# Fitting a minibinder to a bacterial hydrogenase

The surface to be covered on this bacterial hydrogenase is a largely nonpolar patch of helices and neighboring loops, with charged side chains at its rim. A 63-residue minibinder lies across it, making contact through its first two helices and nearby loops.

Target sequence, possibly a single domain of the protein: MPEVELEPEERNKVDKIISRYDGDREILIPILQDITTEFNWLPPGTLARVSETKQIPIEHILRIATFYKAFSLKPRGKHIITVCVGTACHVKGAQRILDRLERELGIQTGETTPDMRFTLEAVRCLGCCGLAPVVTVGEELFGQMNPAKAAAMIDRYQE

Starting binder: QKYMSKKELEEMFEKLLKNVDYEYAVKYFDFISKYMIKQNGDEDSEKAKEFKKNVEETKKKLQ

Predicted structure:
């Protein structure tokens, strides 16, 4: 079940975020961005709290949350590994990198590890400017990747 | 006392399905539905009953 009830600590964090902003609709995207930064996704309980506190209809909040890809409506790992499978990366073996990462992490692409440390994603358009194959972890970019480098890469984020 | 129409429910559920799988989308949709009824405070009204019916029909239709 999605997180519907907030623990007291979580509620305090959400309330602090909400308190940073005055006004109505124009404040919603910044609030959701701050919640994503704090929780790494948009727990339903946080959305309910925003709706209550700012008196924004919950359906409007969900329309915004589903519109922007940066917002996740399901739990995501602490580290988001994104493998580019665009044309240049595909030709240079991005699938082998994905296969290796799936084995090392014990998940399929699109899934999150049970310990909530990693989420593995593939995207077609990452802007591979001659660095193919490209993998990112959060905002950190790794170019000229191969399966062995990918396995070593995840060791940097085990904590 | 405003509820989402059947069309609005279908559009929202379709958007949820682009982000999560069906089983999770159902749980999310149920949460939102309960929250809307709580927010309107009219659980026994004809509007609330029609809304609940539309929620169940939407989940079934888009399975």
């Amino acid at each position: 079940m999605p997180e519907v009830e907030l623990e007291p600590e979580e509620r305090n964090k959400v309330d602090k975020i909400i308190s940073r902003y005055d006004g109505d609709r124009e404040i919603l995207i910044p609030i959701l961005q701050d919640i994503t930064t704090e929780f790494n996704w948009l727990p339903p309980g946080t959305l309910a709290r925003v709706s209550e506190t700012k008196q924004i209809p919950i359906e409007h909040i969900l329309r915004i949350a589903t519109f922007y890809k940066a917002f996740s409506l399901k739990p995501r790992g602490k580290h988001i590994i994104t493998v580019c499978v665009g044309t240049a990366c595909h030709v240079k073996g991005a699938q082998r990198i994905l296969d290796r990462l799936e084995r090392e992490l014990g998940i399929q692409t699109g899934e999150t590890t049970p310990d909530m440390r990693f989420t593995l994603e593939a995207v077609r358009c990452l802007g591979c400017c001659g660095l193919a194959p490209v993998v990112t972890v959060g905002e950190e970019l790794f170019g000229q990747m191969n399966p062995a480098k990918a396995a070593a890469m995840i060791d940097r984020y085990q904590e | 006392q405003k509820y989402m129409s059947k069309k609005e429910l279908e559009e929202m559920f379709e958007k949820l399905l682009k982000n999560v799988d069906y089983e999770y989308a159902v749980k999310y949709f149920d949460f939102i539905s309960k929250y809307m009824i709580k927010q309107n405070g009219d659980e026994d009204s004809e509007k609330a009953k029609e809304f609940k019916k539309n929620v169940e029909e939407t989940k079934k239709k888009l399975q």

All structures and outcomes here are computed, so any shift in binding is a prediction rather than a measurement. Each trial alters the best design so far and is judged against it.

## The second helix and its flanks

The binder's Phe31 rests on the target's Val4, Pro44 and Ala48, and its Met36 on target Ile58. Would F31Y/M36A count as affinity-maturing?

No, predicted affinity erodes sharply, and the binder cannot be placed reliably. A hydroxyl added near nonpolar residues could be costly, as could the shorter side chain at 36, but this trial cannot separate the two.

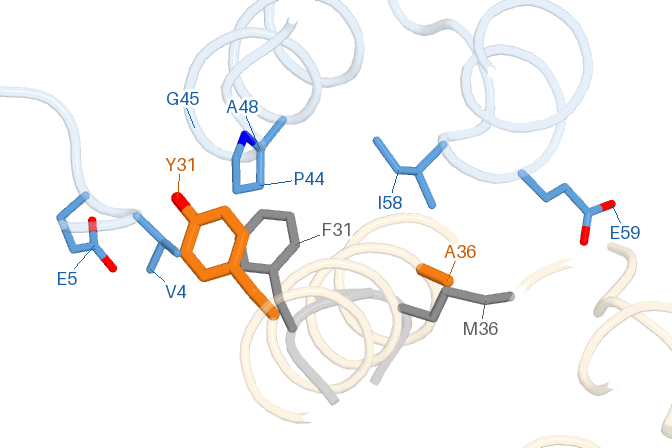
F31Y/M36A near target Val4, Pro44, Ala48 and Ile58, with old side chains in gray, new ones in orange and target residues in blue. Each close-up shows one of several predicted models, with close polar atoms joined by dashes; the text follows the consensus of the predictions, so the two can differ.

On the binder's first helix, Lys15 leans against target Thr66. With K15E, is binding tightened or loosened?

Greatly loosened, by the look of the prediction. The glutamate forms a salt bridge with target Arg63 and a hydrogen bond with Thr66, but binder Val20 leaves target Leu73, and binder Tyr35 leaves target Ser51 and Ile58. The new charge pair may come at the expense of packing elsewhere.

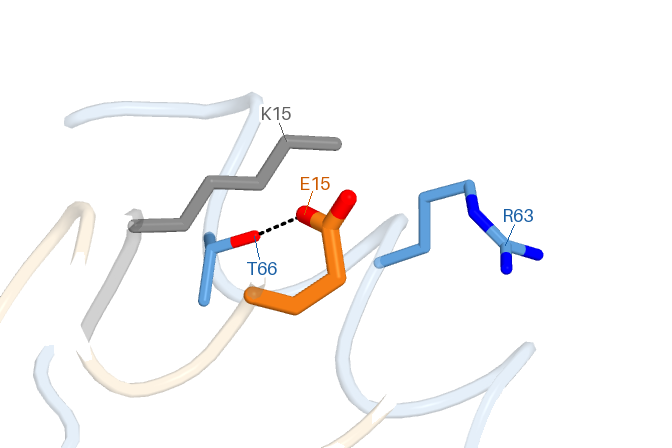
K15E beside target Arg63 and Thr66.

Tyr28, on the binder's second helix, nestles among target Pro44, Leu62 and Leu73. If Y28A were made, would you expect a stronger or weaker binder?

Much weaker, as modelled, with no dependable bound arrangement. Alanine's methyl group probably cannot span the nonpolar surface that the ring covers.

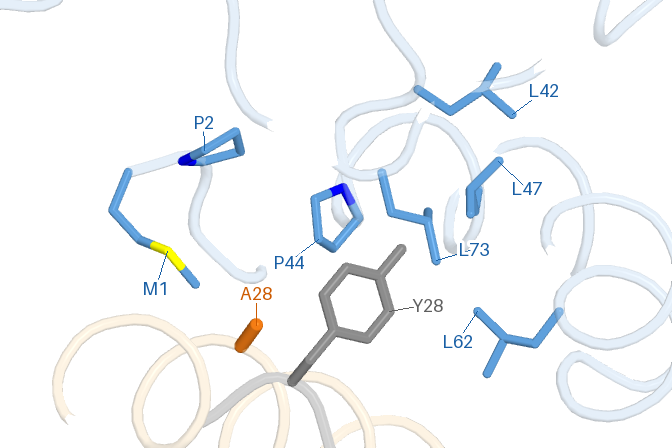
Y28A among target Pro44, Leu47, Leu62 and Leu73.

Farther along that helix, Tyr35 touches target Ala48, Ser51 and Ile58 and hydrogen-bonds to the backbone of Ala48 and Glu52. Would Y35P mature affinity?

No, computed affinity falls steeply, and the binder's placement becomes uncertain. Proline removes the aromatic ring and lacks the backbone NH that a helix relies on, so both packing and helix shape may suffer.

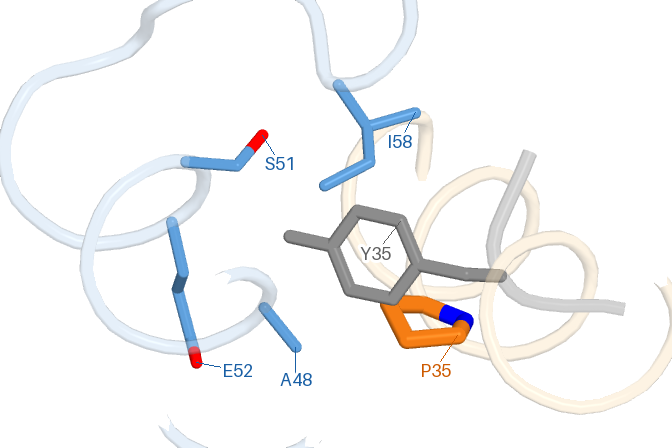
Y35P facing target Ala48, Ser51, Glu52 and Ile58.

Y28R puts arginine in place of the binder ring that meets target Pro44, Leu62 and Leu73. Does binding tighten or loosen?

It is predicted to loosen severely, and no trustworthy complex emerges. Arginine has ample reach, but its charge is probably expensive to bury among proline and leucines.

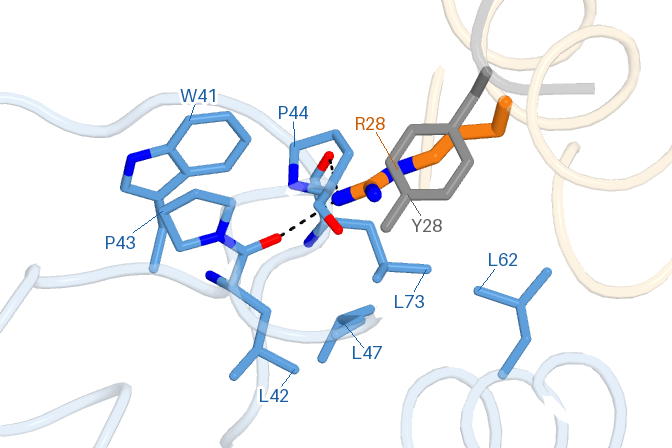
Y28R with target Trp41, Pro44, Leu62 and Leu73.

Val20, in the loop between the binder's helices, contacts target Leu73 and Lys74, while binder Phe31 covers target Val4, Pro44 and Ala48. Would V20A/F31Y give a stronger or weaker binder?

Weaker, in the prediction. The alanine keeps Lys74 but loses Leu73, while the tyrosine retains the old ring's partners and adds target Gly45. Lost loop packing is a plausible cause, though neither change is tested alone.

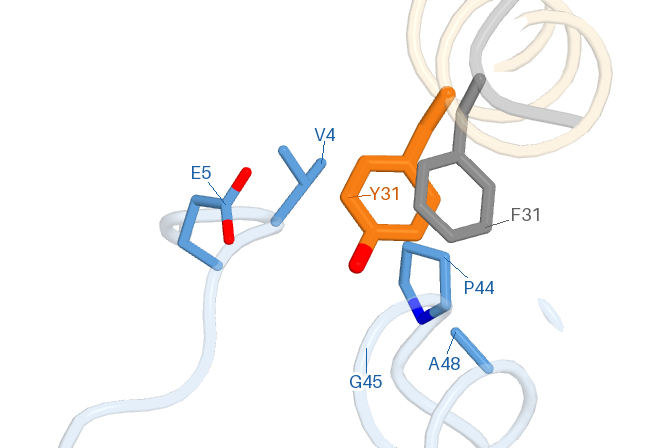
F31Y against target Val4, Pro44, Gly45 and Ala48.

Y28F removes only the hydroxyl from the binder ring lying on target Pro44, Leu62 and Leu73. Is this an affinity-maturing change?

No, it erodes modelled affinity. The ring keeps those partners, although binder Val20 slips off target Leu73. The position may reward a larger aromatic group or one able to donate a hydrogen bond, but the contacts do not settle this.

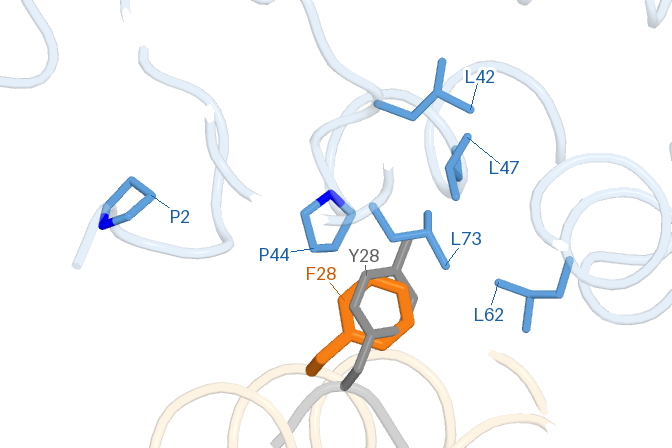
Y28F amid target Pro44, Leu62 and Leu73.

On the second helix, binder Lys27 touches target Met1, and binder Ile32 sits against target Ile58 and Leu62. With K27H/I32E, is binding tightened or loosened?

Loosened a great deal, according to the computation, which finds no reliable way to seat the binder. A carboxylate facing isoleucine and leucine is the likelier problem, but the histidine may contribute.

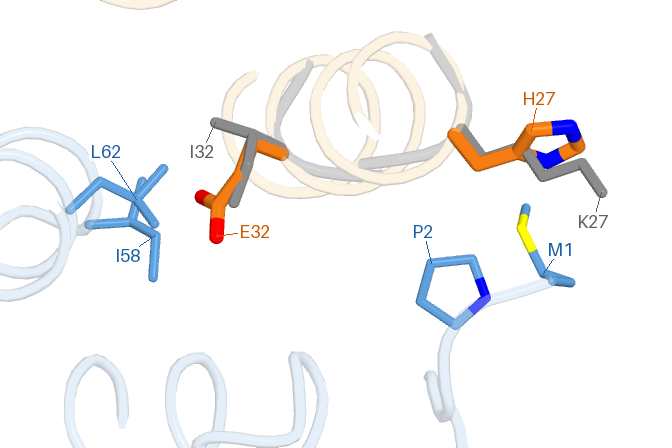
K27H/I32E laid onto the earlier design's pose, near target Met1, Pro2, Ile58 and Leu62.

## The rim of the interface

Met4, in a loop near the binder's amino terminus, lies against target Glu59. Would you call the M4H variant a stronger or weaker binder?

Far weaker, as predicted. Histidine stays on Glu59 and even adds a hydrogen bond to it, while binder Tyr35 loses target Ile58. These small differences do not explain so large a drop.

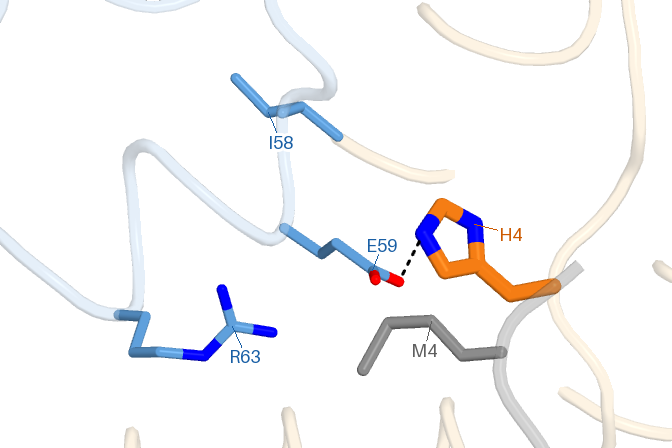
M4H near target Ile58, Glu59 and Arg63.

Binder Tyr35 covers target Ala48, Ser51 and Ile58 and bonds to the target's backbone. Would Y35H be considered affinity-maturing?

No, predicted affinity stays about flat, and the change is not kept. Histidine contacts target Ala48, Ser51, Glu52 and Ile58, exchanging the backbone hydrogen bonds for one to Ser51. Binder Lys38 also pairs with target Glu52, and binder Gln39 bonds to target Ser51. Another flat ring can apparently serve here.

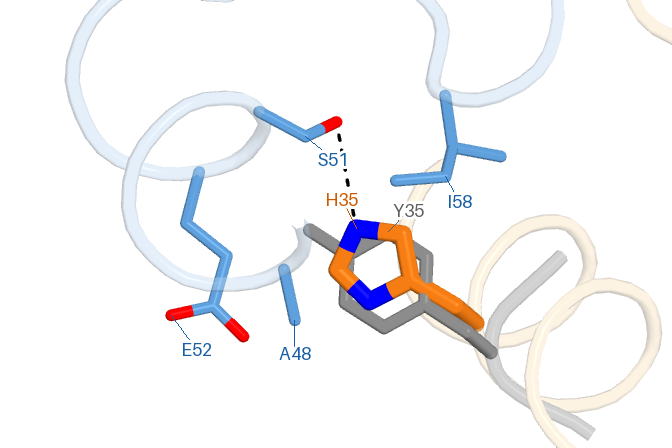
Y35H beside target Ala48, Ser51, Glu52 and Ile58.

Binder Lys27 rests on target Met1, and Gln39, farther along the binder's second helix, only grazes target Ser51. Does K27V/Q39Y tighten or loosen binding?

It loosens it, going by the model. Valine reaches target Met1 and Pro2, while the tyrosine merely brushes target Gln55. The contacts offer no clear cause, though valine's modest helix propensity might play a part.

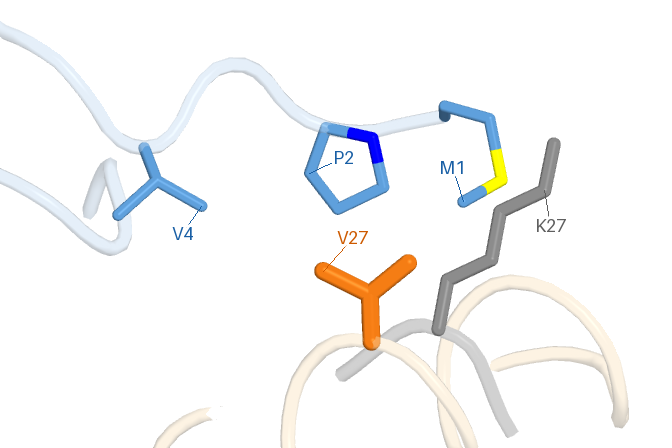
K27V next to target Met1, Pro2 and Val4.

Q39S shortens the binder glutamine that skims target Ser51. Is the result a stronger or weaker binder?

Neither; predicted binding is comparable to before. Serine makes no lasting contact with the target, suggesting that the glutamine contributes little. The starting binder remains the best design so far.

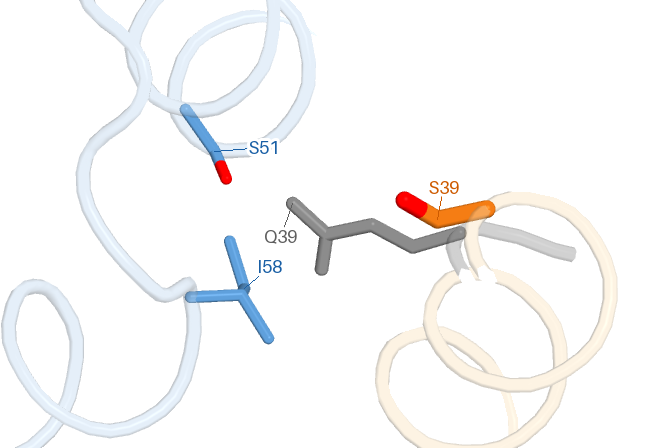
Q39S near target Ser51 and Ile58.

K15P places proline in the binder's first helix, where lysine meets target Thr66. Would this mature affinity?

No, computed affinity declines. Proline still touches Thr66, but as with K15E, binder Val20 loses target Leu73 and binder Tyr35 loses target Ser51 and Ile58. Both replacements may shift how the binder sits, and proline may also strain the helix.

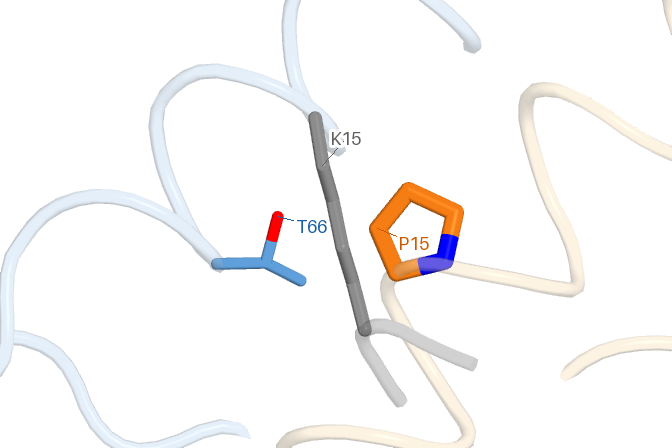
K15P beside target Thr66.

Y35F/Q39K removes the hydroxyl from binder Tyr35, a residue bonded to the backbone of target Ala48 and Glu52, and puts a positive charge where binder Gln39 grazes target Ser51. Is binding tightened or loosened?

Tightened, by the look of the prediction, and both changes carry forward into the new best design so far. Phenylalanine lies against target Ala48, Ser51, Glu52 and Ile58 without those hydrogen bonds, while the lysine hardly reaches Ser51. A nonpolar ring may be cheaper to bury, and lysine may suit the nearby acidic Glu52, but neither change can claim the gain alone.

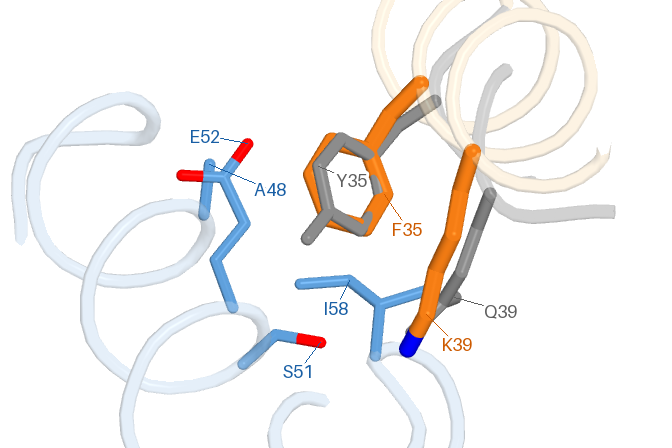
Y35F/Q39K facing target Ala48, Ser51, Glu52 and Ile58.

## The nonpolar center and the target's loops

Binder Phe31 lies over target Val4, Pro44 and Ala48. If F31I were made, would the binder be stronger or weaker?

Much weaker, as computed. Isoleucine touches target Pro2, Val4 and Pro44 but misses Ala48, and binder Tyr28 loses target Pro2. Being hydrophobic seems insufficient here: reaching Ala48 may require a ring, as both phenylalanine and tyrosine provide.

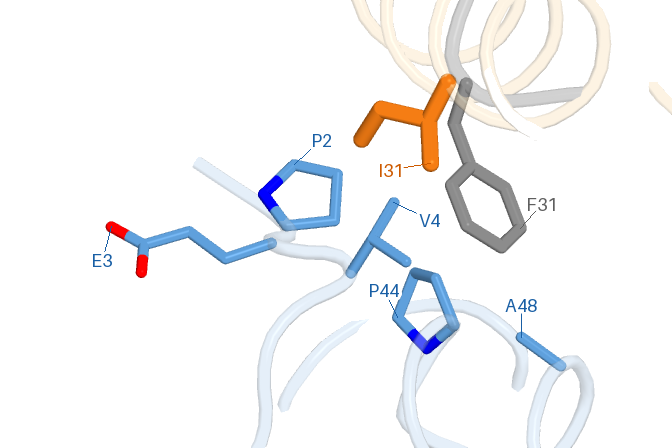
F31I among target Pro2, Val4, Pro44 and Ala48.

Binder Lys15 touches target Thr66 and sits near the similarly charged Arg63, while binder Val20 contacts target Lys74. Would K15Y/V20D count as affinity-maturing?

No, it erodes predicted affinity. The tyrosine meets target Thr66 and Leu73 and bonds to the Leu73 backbone, but the aspartate finds no stable partner. Binder Met12 also loses target Glu59, and binder Tyr28 loses target Leu62. Such losses may outweigh the tyrosine's gains, though either change could be responsible.

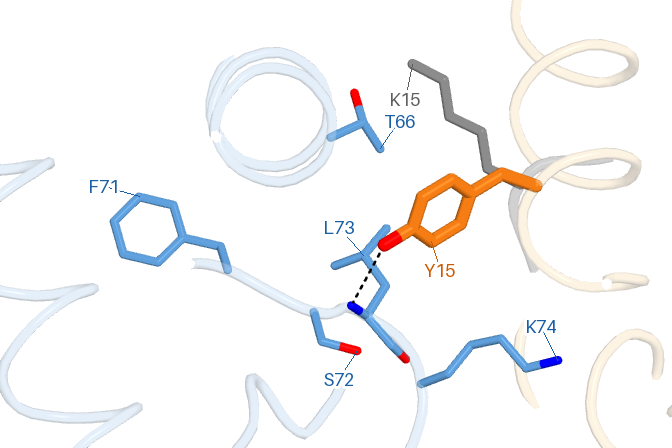
K15Y near target Thr66, Leu73 and Lys74, with the old binder laid onto the new pose.

Binder Tyr28 now touches target Pro2, Pro44, Leu62 and Leu73. With Y28W, does binding tighten or loosen?

It tightens in the model, and Trp28 joins Phe35 and Lys39 in the best design so far. The indole keeps target Pro44, Leu62 and Leu73, reaches Met1 and Leu47, and hydrogen-bonds to the Leu73 backbone as binder Tyr24 gives up its own bond there. A broad, uncharged ring with a hydrogen-bond donor seems to suit this site, consistent with the poorer results for alanine, arginine and phenylalanine.

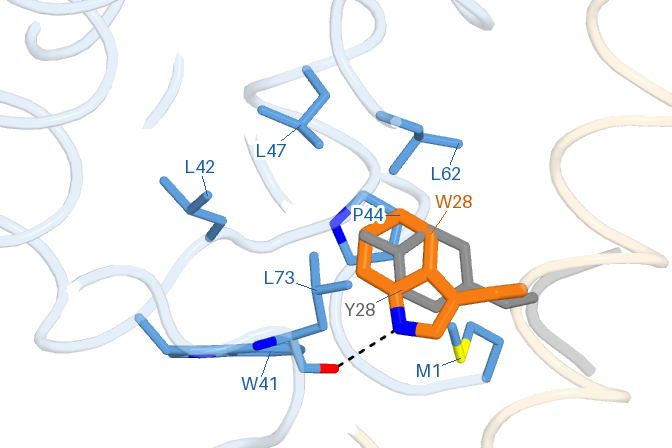
Y28W among target Met1, Pro44, Leu47, Leu62 and Leu73.

Binder Phe31 now spans target Val4, Pro44, Ala48 and Ile58, while binder Lys39 has no regular partner. Would F31Y/K39E make a stronger or weaker binder?

Neither; modelled binding is comparable, and the pair is not kept. Tyrosine holds only Pro44 and Ala48, and the glutamate sits near the target's equally negative Glu52. New packing may compensate, with binder Leu16 meeting target Leu62 and binder Ile32 and Met36 meeting target Ile58.

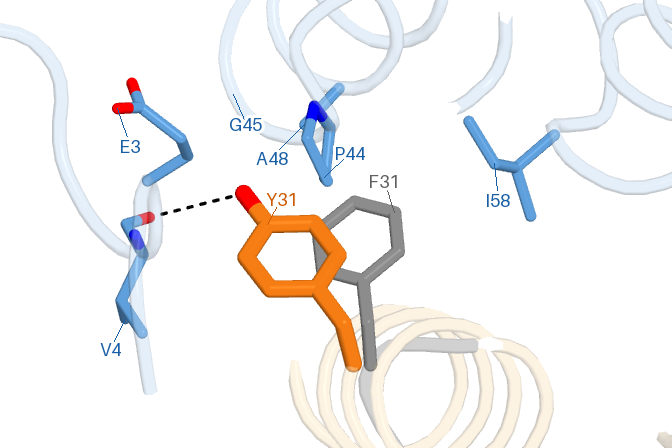
F31Y near target Val4, Pro44, Ala48 and Ile58.

Binder Lys27 still lies against target Met1. Would K27I be considered an affinity-maturing change?

No, expected affinity stays about level, and lysine is retained. Isoleucine makes only glancing contact with Met1, suggesting that this peripheral interaction counts for little.

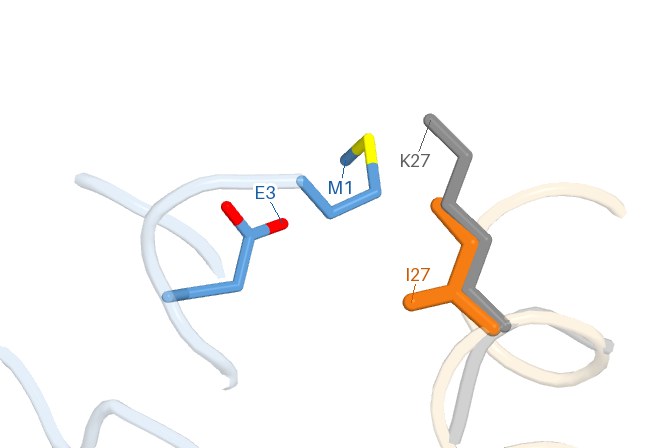
K27I beside target Met1 and Glu3.

## The whole interface

The best design overall carries Y28W/Y35F/Q39K and is predicted to bind far better than the start.

Its sequence: QKYMSKKELEEMFEKLLKNVDYEYAVKWFDFISKFMIKKNGDEDSEKAKEFKKNVEETKKKLQ

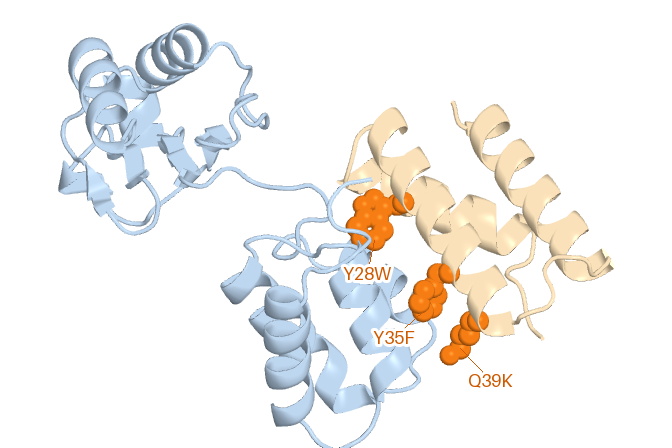
The final complex, with the target in pale blue, the binder in pale orange and side chains that differ from the start as orange spheres.

The predictions favor a row of aromatic side chains along the binder's second helix. Position 28 does best with tryptophan, which covers target Pro44, Leu47, Leu62 and Leu73 and bonds to the Leu73 backbone. Position 31 favors phenylalanine across target Val4, Pro44, Ala48 and Ile58; tyrosine, tried only alongside other changes, never comes out ahead. Position 35 suits a flat ring against target Ala48, Ser51, Glu52 and Ile58, with phenylalanine doing best in the company of binder Lys39.

Around that row, the favored design keeps binder Ile32 on target Leu62, binder Met4 and Met12 on target Glu59, binder Lys15 on target Thr66, and binder Val20 and Tyr24 on the target loop from Leu73 to Pro75. Binder positions 27 and 39 tolerate some substitutions.

The predictions argue against small or charged residues at 28, isoleucine at 31, histidine at 4, glutamate at 15 and proline in either contacting helix. Acidic residues at 20 and 32 are also suspect, though each is seen only in a pair. A new salt bridge or hydrogen bond at the rim does not ensure better predicted binding, especially when packing is lost elsewhere.